Target, a bacterial YCII-related domain-containing protein: MYIVNLNYIKEVSEVEKHLEEHIKFLEKYYEMGKFICSGRKNPRTGGVILLNAESLSEVEKIILEDPFNINEIAEYEITEFFPTKYNKNFKIFVE

Starting binder, a nanobody (VHH) of 119 residues: QVQLVESGGGLVQAGGSLRLSCGASGTILSDYLVGWYRQASGKQRELVASISPFGSINYADSVKGRFTISRDNAKNTVYLQMNSLKPEDTAVYYCKALRVRNRKTQRYWGQGTQVTVSS

Computed backbone of the complex, before any changes:
Amino acid sequence: MYIVNLNYIKEVSEVEKHLEEHIKFLEKYYEMGKFICSGRKNPRTGGVILLNAESLSEVEKIILEDPFNINEIAEYEITEFFPTKYNKNFKIFVE
Amino acid sequence: QVQLVESGGGLVQAGGSLRLSCGASGTILSDYLVGWYRQASGKQRELVASISPFGSINYADSVKGRFTISRDNAKNTVYLQMNSLKPEDTAVYYCKALRVRNRKTQRYWGQGTQVTVSS
Repeated sequence: MYIVNLNYIKEVSEVEKHLEEHIKFLEKYYEMGKFICSGRKNPRTGGVILLNAESLSEVEKIILEDPFNINEIAEYEITEFFPTKYNKNFKIFVE
Repeated sequence: QVQLVESGGGLVQAGGSLRLSCGASGTILSDYLVGWYRQASGKQRELVASISPFGSINYADSVKGRFTISRDNAKNTVYLQMNSLKPEDTAVYYCKALRVRNRKTQRYWGQGTQVTVSS
């Protein structure tokens, strides 16, 4: 399971120009069952995406399609973790 | 060293066709998102078309239905087929390759190729 942390490297006004396209990218990967949840950070310095993928290489290819990566809006930090403890209602995402 | 080299530009009459090629040396493009950008005189550089490692394709609205991006991994080359060319397509066309590897983003640009469409 992966956490992708997005940190904005441009002004929020530039972020907003690409936000609609970014949302379409998110919708694609939710529809594919890869993305579990995502959201804006508080303060608004970026976002976080929680996802399932088969490998780090797959995650790295997925984020190439993000308009925020294509347009140099954000930098990406990828953390892989292995859920060993979780709320019972989260089980559908772990297996 | 990674190098991208564009070719196939030139002068063409309106309504004509050109095929641009972006060849790479020093790397294998199959793991890259590859984009064609263009810059007309006095304008900002704009993304025209892109193809992802998964084969996902995007086009700018101004070129949809006229331009086709494709990838030939055996030749390590990405193409832009430009049909029904208009004077407003006149620009320098650039190839850009983007990859994330070992959690690092790598970005490479070609030197550009001129496309001129006469009326």

The site was mostly helical. It offered hydrophobic side chains (I62, I63, L64, I70) among charged and polar ones (K28, E60, K61, E65, N69), and extended to E72 in a loop and Y76 and I78 in a strand. All three of the binder's CDR loops reached it. Residues are numbered sequentially along each chain, not by an antibody scheme.

Every structure and binding outcome here was computed, and none was measured. Each mutant was made from the best design so far and compared with it.

## Mutant 1: N102Y

N102Y was predicted to make no difference to binding. In the binder's CDR3, N102 had formed a backbone hydrogen bond to the target's E60, which tyrosine only grazed. Binder T105 gained a hydrogen bond to target N69, while binder R103 lost contact with target L56. These shifts may have offset each other, and the replacement was not kept.

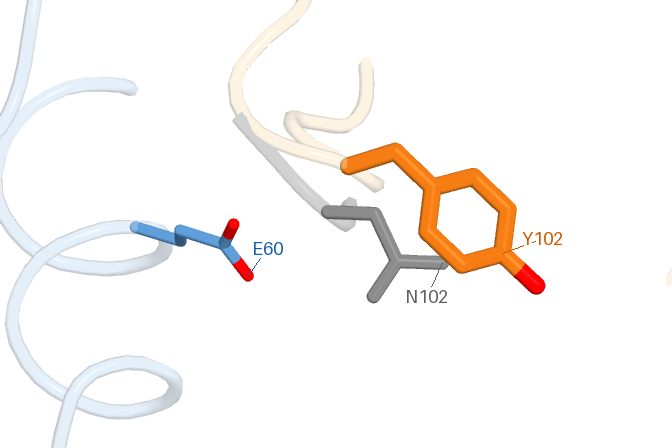
N102Y beside target E60, with the old side chain in gray, the new one in orange and target residues in blue. Only one of the repeated predictions is pictured each time, with dashes for its possible hydrogen bonds; the discussion ignores those that don't recur across predictions.

## Mutant 2: D31L

The D31L form of the binder was expected to grip the target far less tightly. D31, in CDR1, had formed a salt bridge with the target's K61, which leucine cannot do. The mutant could not be placed reliably on the target, so its contacts were unknown.

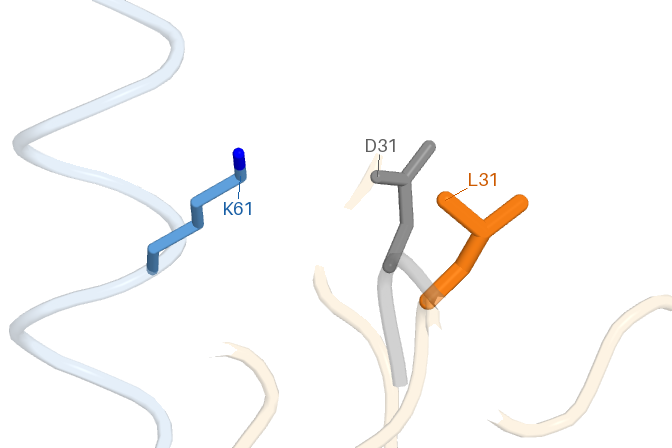
D31L with target K61.

## Mutant 3: D31P

D31P appeared in the models to impair binding severely, again leaving no trustworthy pose. Proline also removes the charge facing target K61, and it restricts the backbone. That two such different replacements fared alike suggested a preference for aspartate, which stayed.

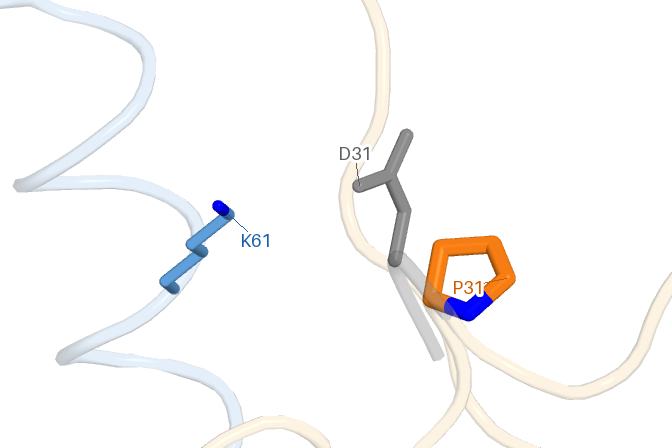
D31P shown near target K61.

## Mutant 4: L33Y

L33Y was predicted to weaken binding. The binder's L33, in CDR1, had rested against the target's L64 and I70, and tyrosine did too. The T105 hydrogen bond to target N69 appeared, but D31 lost its salt bridge to target K61. The larger ring may have nudged CDR1 out of position.

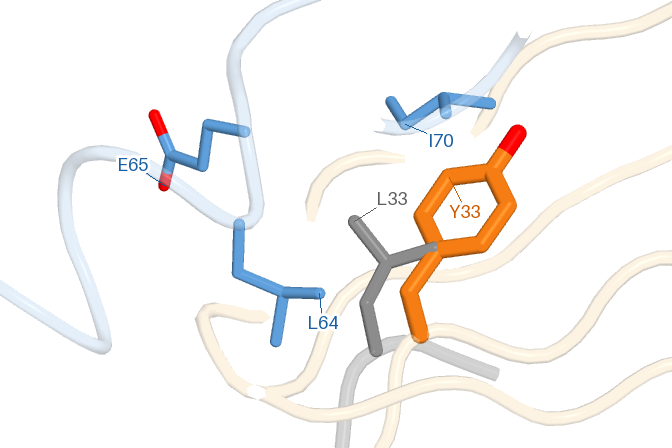
L33Y among target L64, E65 and I70.

## Mutant 5: R107D

The R107D form was modelled as holding the target about as tightly. In CDR3, R107 had hydrogen-bonded to the side chain and backbone of target N69, and lain against target E72 in a salt bridge. Aspartate instead put a negative charge near E72. The D31 salt bridge and binder V100's contact with target L64 also disappeared. These losses did not explain the neutral result, and arginine was retained.

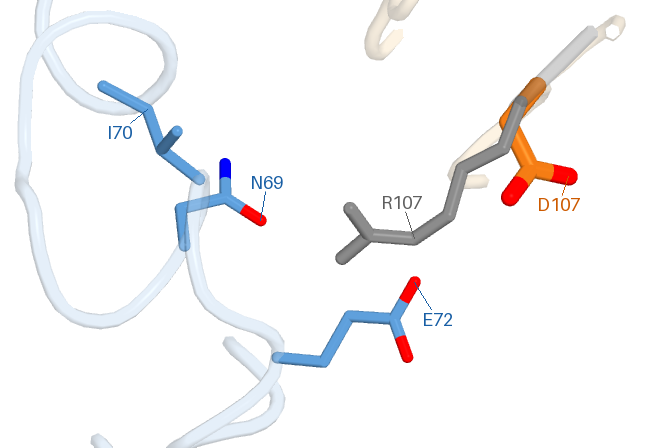
R107D with target N69, I70 and E72.

## Mutant 6: N102K

N102K appeared to have no effect on computed binding. Lysine preserved the backbone hydrogen bond to target E60 but formed no salt bridge with it. A nearby opposite charge evidently did not guarantee a new interaction, and asparagine stayed.

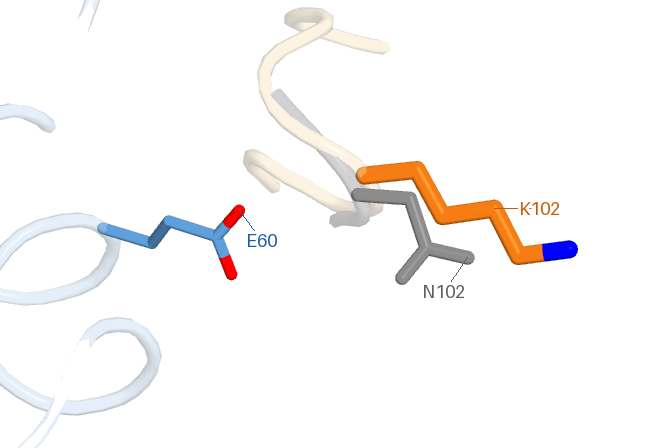
N102K next to target E60.

## Mutant 7: V100P

V100P was predicted to impair binding. The binder's V100, in CDR3, had nestled against target E60, I63 and L64, and proline lost I63. Binder R103 also let go of target L56, E60 and I78, although D31 gained packing against K61 and T105 bonded to N69. Proline's constrained backbone may have reshaped the loop.

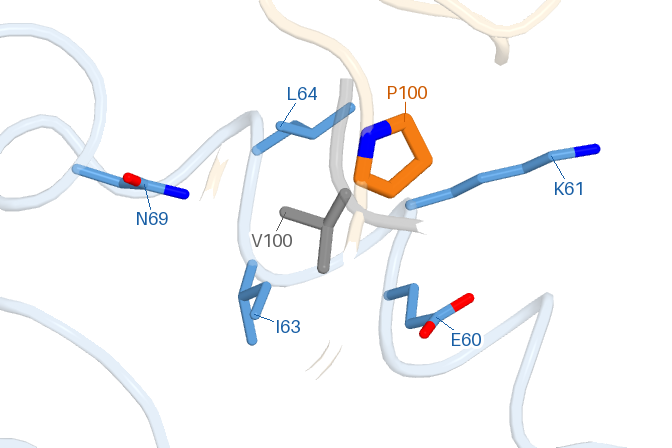
V100P with target E60, K61, I63, L64 and N69.

## Mutant 8: R103G

The R103G form was expected to grip the target more tightly, and it became the best design so far. In CDR3, R103 had touched target L56 and hydrogen-bonded to E60 and the backbone of I78. Glycine merely brushed E60, Y76 and I78, and binder L98 eased away from target L64. Meanwhile, binder T105 both hydrogen-bonded to target N69 and settled against it.

Glycine may have let the loop adopt a more comfortable shape. The T105 hydrogen bond alone was an unlikely explanation, since it had also appeared in mutants that brought no gain.

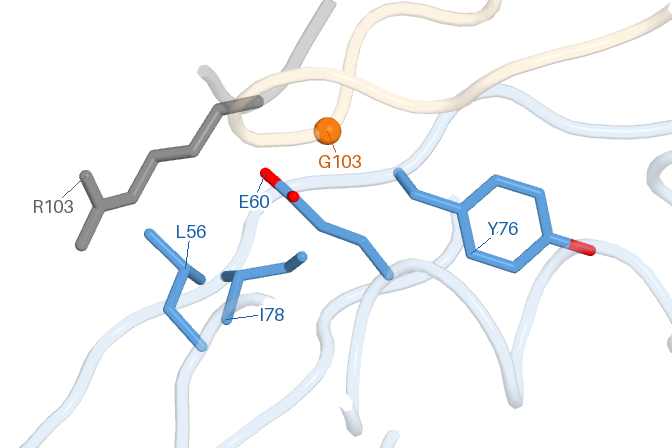
R103G with target L56, E60, Y76 and I78.

## Mutant 9: L98F

L98F, made with G103 now in place, appeared in the models to impair binding. The binder's L98, in CDR3, had only skimmed target L64 and I70, whereas phenylalanine pressed against I70. The added contact did not account for the decline, though the ring may have been awkward to accommodate.

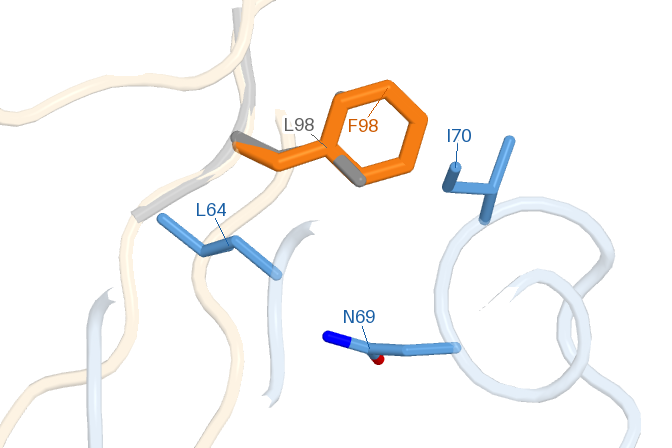
L98F near target L64, N69 and I70.

## Mutant 10: L33G

L33G was predicted to reduce binding. Without a side chain, the position lost target I70 and scarcely reached L64. Taken with L33Y, this suggested that the hydrophobic patch suited a medium-sized side chain.

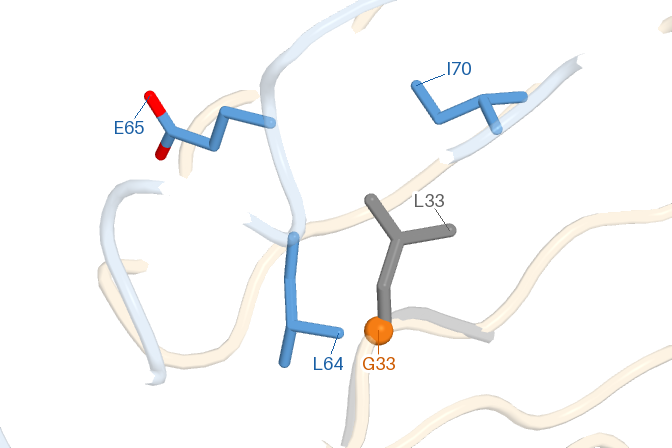
L33G facing target L64, E65 and I70.

## Mutant 11: Y32W

The Y32W form was modelled as gripping the target just as tightly. The binder's Y32, in CDR1, had made only glancing contact with target L64, and tryptophan made no consistent contact at all. The position seemed peripheral, and tyrosine stayed.

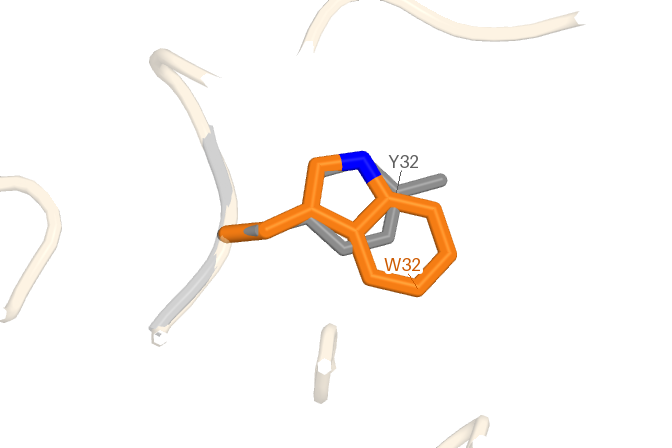
Y32W, with no target residue close enough to be drawn.

## Mutant 12: R107G

R107G appeared to impair computed binding greatly. Glycine gave up all of arginine's interactions with target N69 and E72, and binder T105 no longer lay against N69. Lost contacts could not be the whole story, because R107D had been tolerated. Glycine may have loosened this end of CDR3, or the loop may have depended more on R107 once it carried G103.

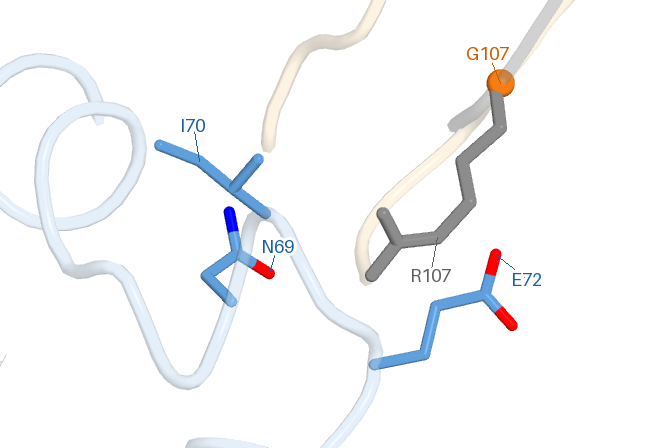
R107G with target N69, I70 and E72.

## Mutant 13: V100A

V100A was predicted to improve binding, and it joined R103G in the best design so far. Alanine touched the same target residues as valine: E60, I63 and L64. The contacts therefore gave no clear reason for the gain. A methyl group may have fitted the helix surface more easily than branched valine, without proline's backbone restriction.

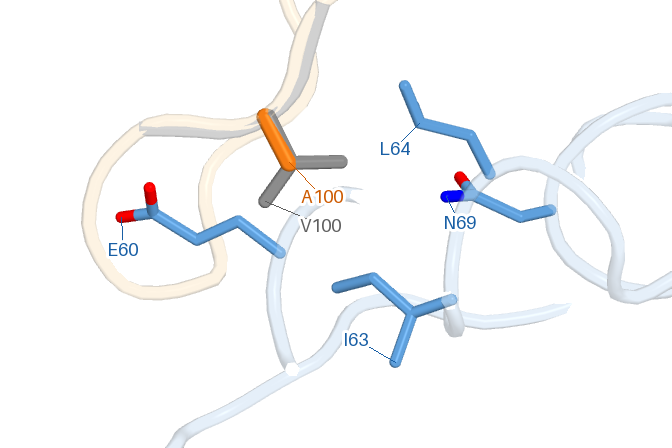
V100A with target E60, I63, L64 and N69.

## Mutant 14: R107G

The R107G form, this time carrying A100 as well, was expected to grip the target far less tightly. The interactions with target N69 and E72 vanished again. Binder L98 regained contact with target L64, which evidently did not compensate.

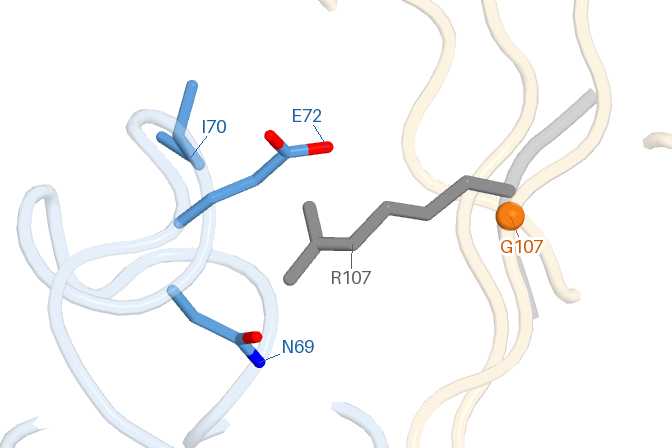
R107G shown near target N69, I70 and E72.

## Mutant 15: N102G

N102G appeared in the models to leave binding unchanged. Glycine still made the backbone hydrogen bond to target E60, an interaction that needs no side chain. With tyrosine, lysine and glycine all tolerated, side-chain identity seemed to matter little here, and N102 remained.

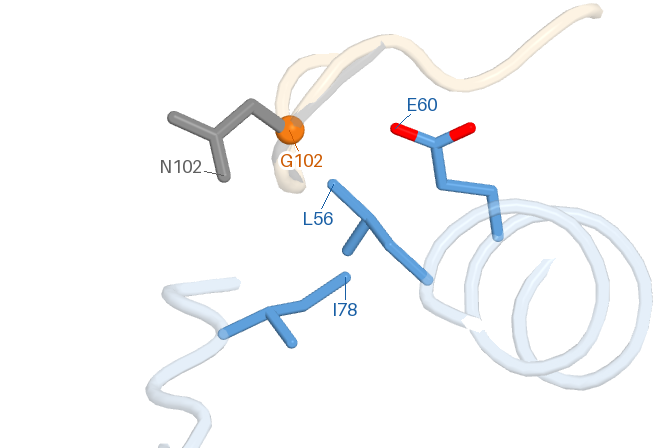
N102G with target L56, E60 and I78.

## Mutant 16: F54L

F54L was predicted to make little difference to binding. In CDR2, F54 had leaned on target K61 and I62, and leucine did the same, although binder S56 lost a hydrogen bond to target E65. Hydrophobic bulk seemed sufficient without an aromatic ring, but the replacement was not carried forward.

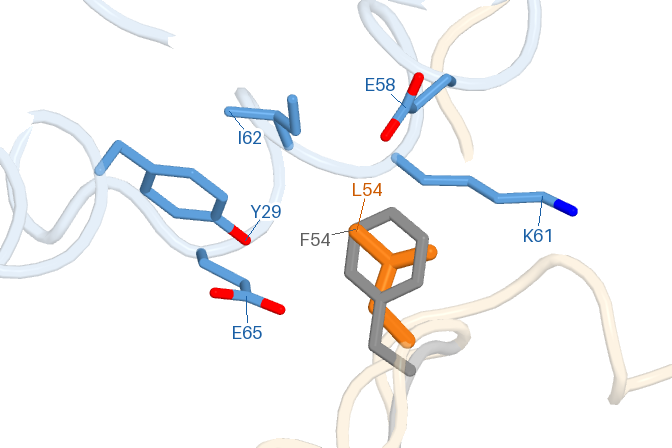
F54L among target Y29, E58, K61, I62 and E65.

## Mutant 17: L33D

The L33D form was modelled as holding the target far more weakly, and no dependable pose emerged. In leucine's place, aspartate would bring a charge against the hydrophobic target residues L64 and I70, close to the acidic E65. The cost of shedding water there was a plausible cause.

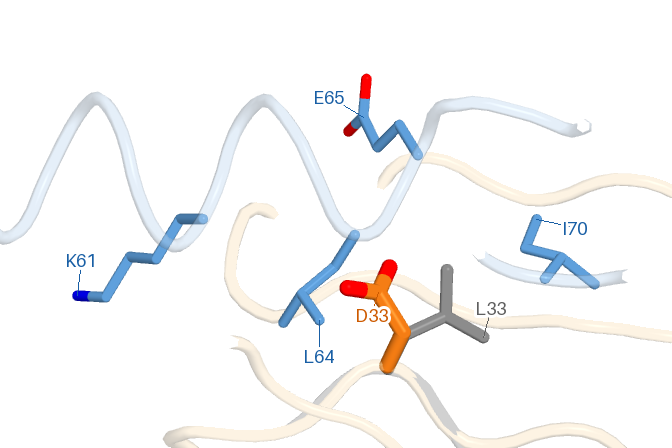
L33D laid onto the earlier design's pose, with target K61, L64, E65 and I70.

## Mutant 18: K96R

K96R appeared to have no effect on computed binding. Arginine kept this CDR3 position's salt bridge to target E72 and added a hydrogen bond to the backbone of I70, while binder L33 gained contact with target E65. However, binder R107 lost its own salt bridge to E72. The two arginines may have competed for one partner, and lysine stayed.

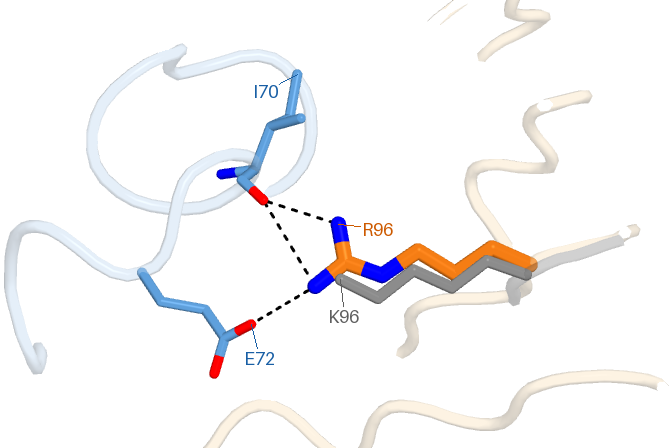
K96R with target I70 and E72.

## Mutant 19: R99L

R99L was predicted to leave binding about the same. Both arginine and leucine at this CDR3 position made only marginal contact with target L64, so the change in chemistry had little to act on. It was not kept.

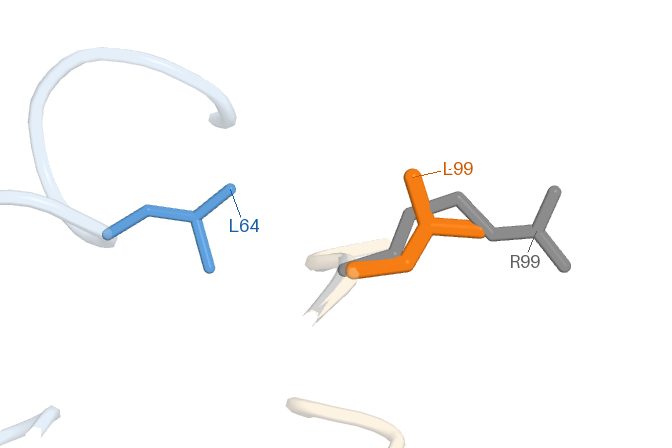
R99L near target L64.

## What the predictions favored

The best design overall was V100A+R103G, predicted to bind far better than the starting nanobody and with a confidently modelled interface.

Its sequence: QVQLVESGGGLVQAGGSLRLSCGASGTILSDYLVGWYRQASGKQRELVASISPFGSINYADSVKGRFTISRDNAKNTVYLQMNSLKPEDTAVYYCKALRARNGKTQRYWGQGTQVTVSS

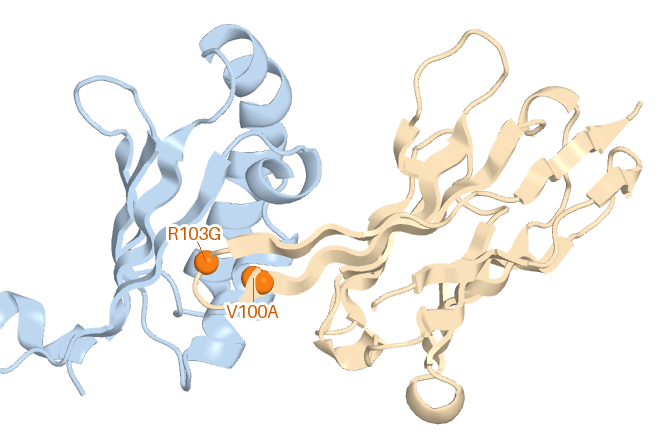
The final complex, with the target in pale blue, the binder in pale orange and the side chains that differ from the start as orange spheres.

The predictions favored snug hydrophobic contact around the target's L64. At binder position 33, leucine covered L64 and I70 better than tyrosine, glycine or aspartate. Position 100 did best with alanine against E60, I63 and L64, and position 54 accepted phenylalanine or leucine against K61 and I62. Both gains came from smaller CDR3 side chains, at 100 and 103.

Around this patch, the favored design paired complementary charges: binder D31 with target K61, R101 with E60, and K96 and R107 with E72. Position 96 accepted either lysine or arginine. Binder T105 and R107 hydrogen-bonded to target N69, S52 to E65, and S56 to K28 and E65, while P53 lay against K61 and L64. The side chains at 52, 53, 56, 101 and 105 were never varied, so their importance remained untested.

Positions 32, 99 and 102 tolerated the replacements tried. The predictions argued against leucine or proline at 31, phenylalanine at 98 and proline at 100. They also strongly disfavored a negative charge at 33 and, in designs carrying G103, glycine at 107.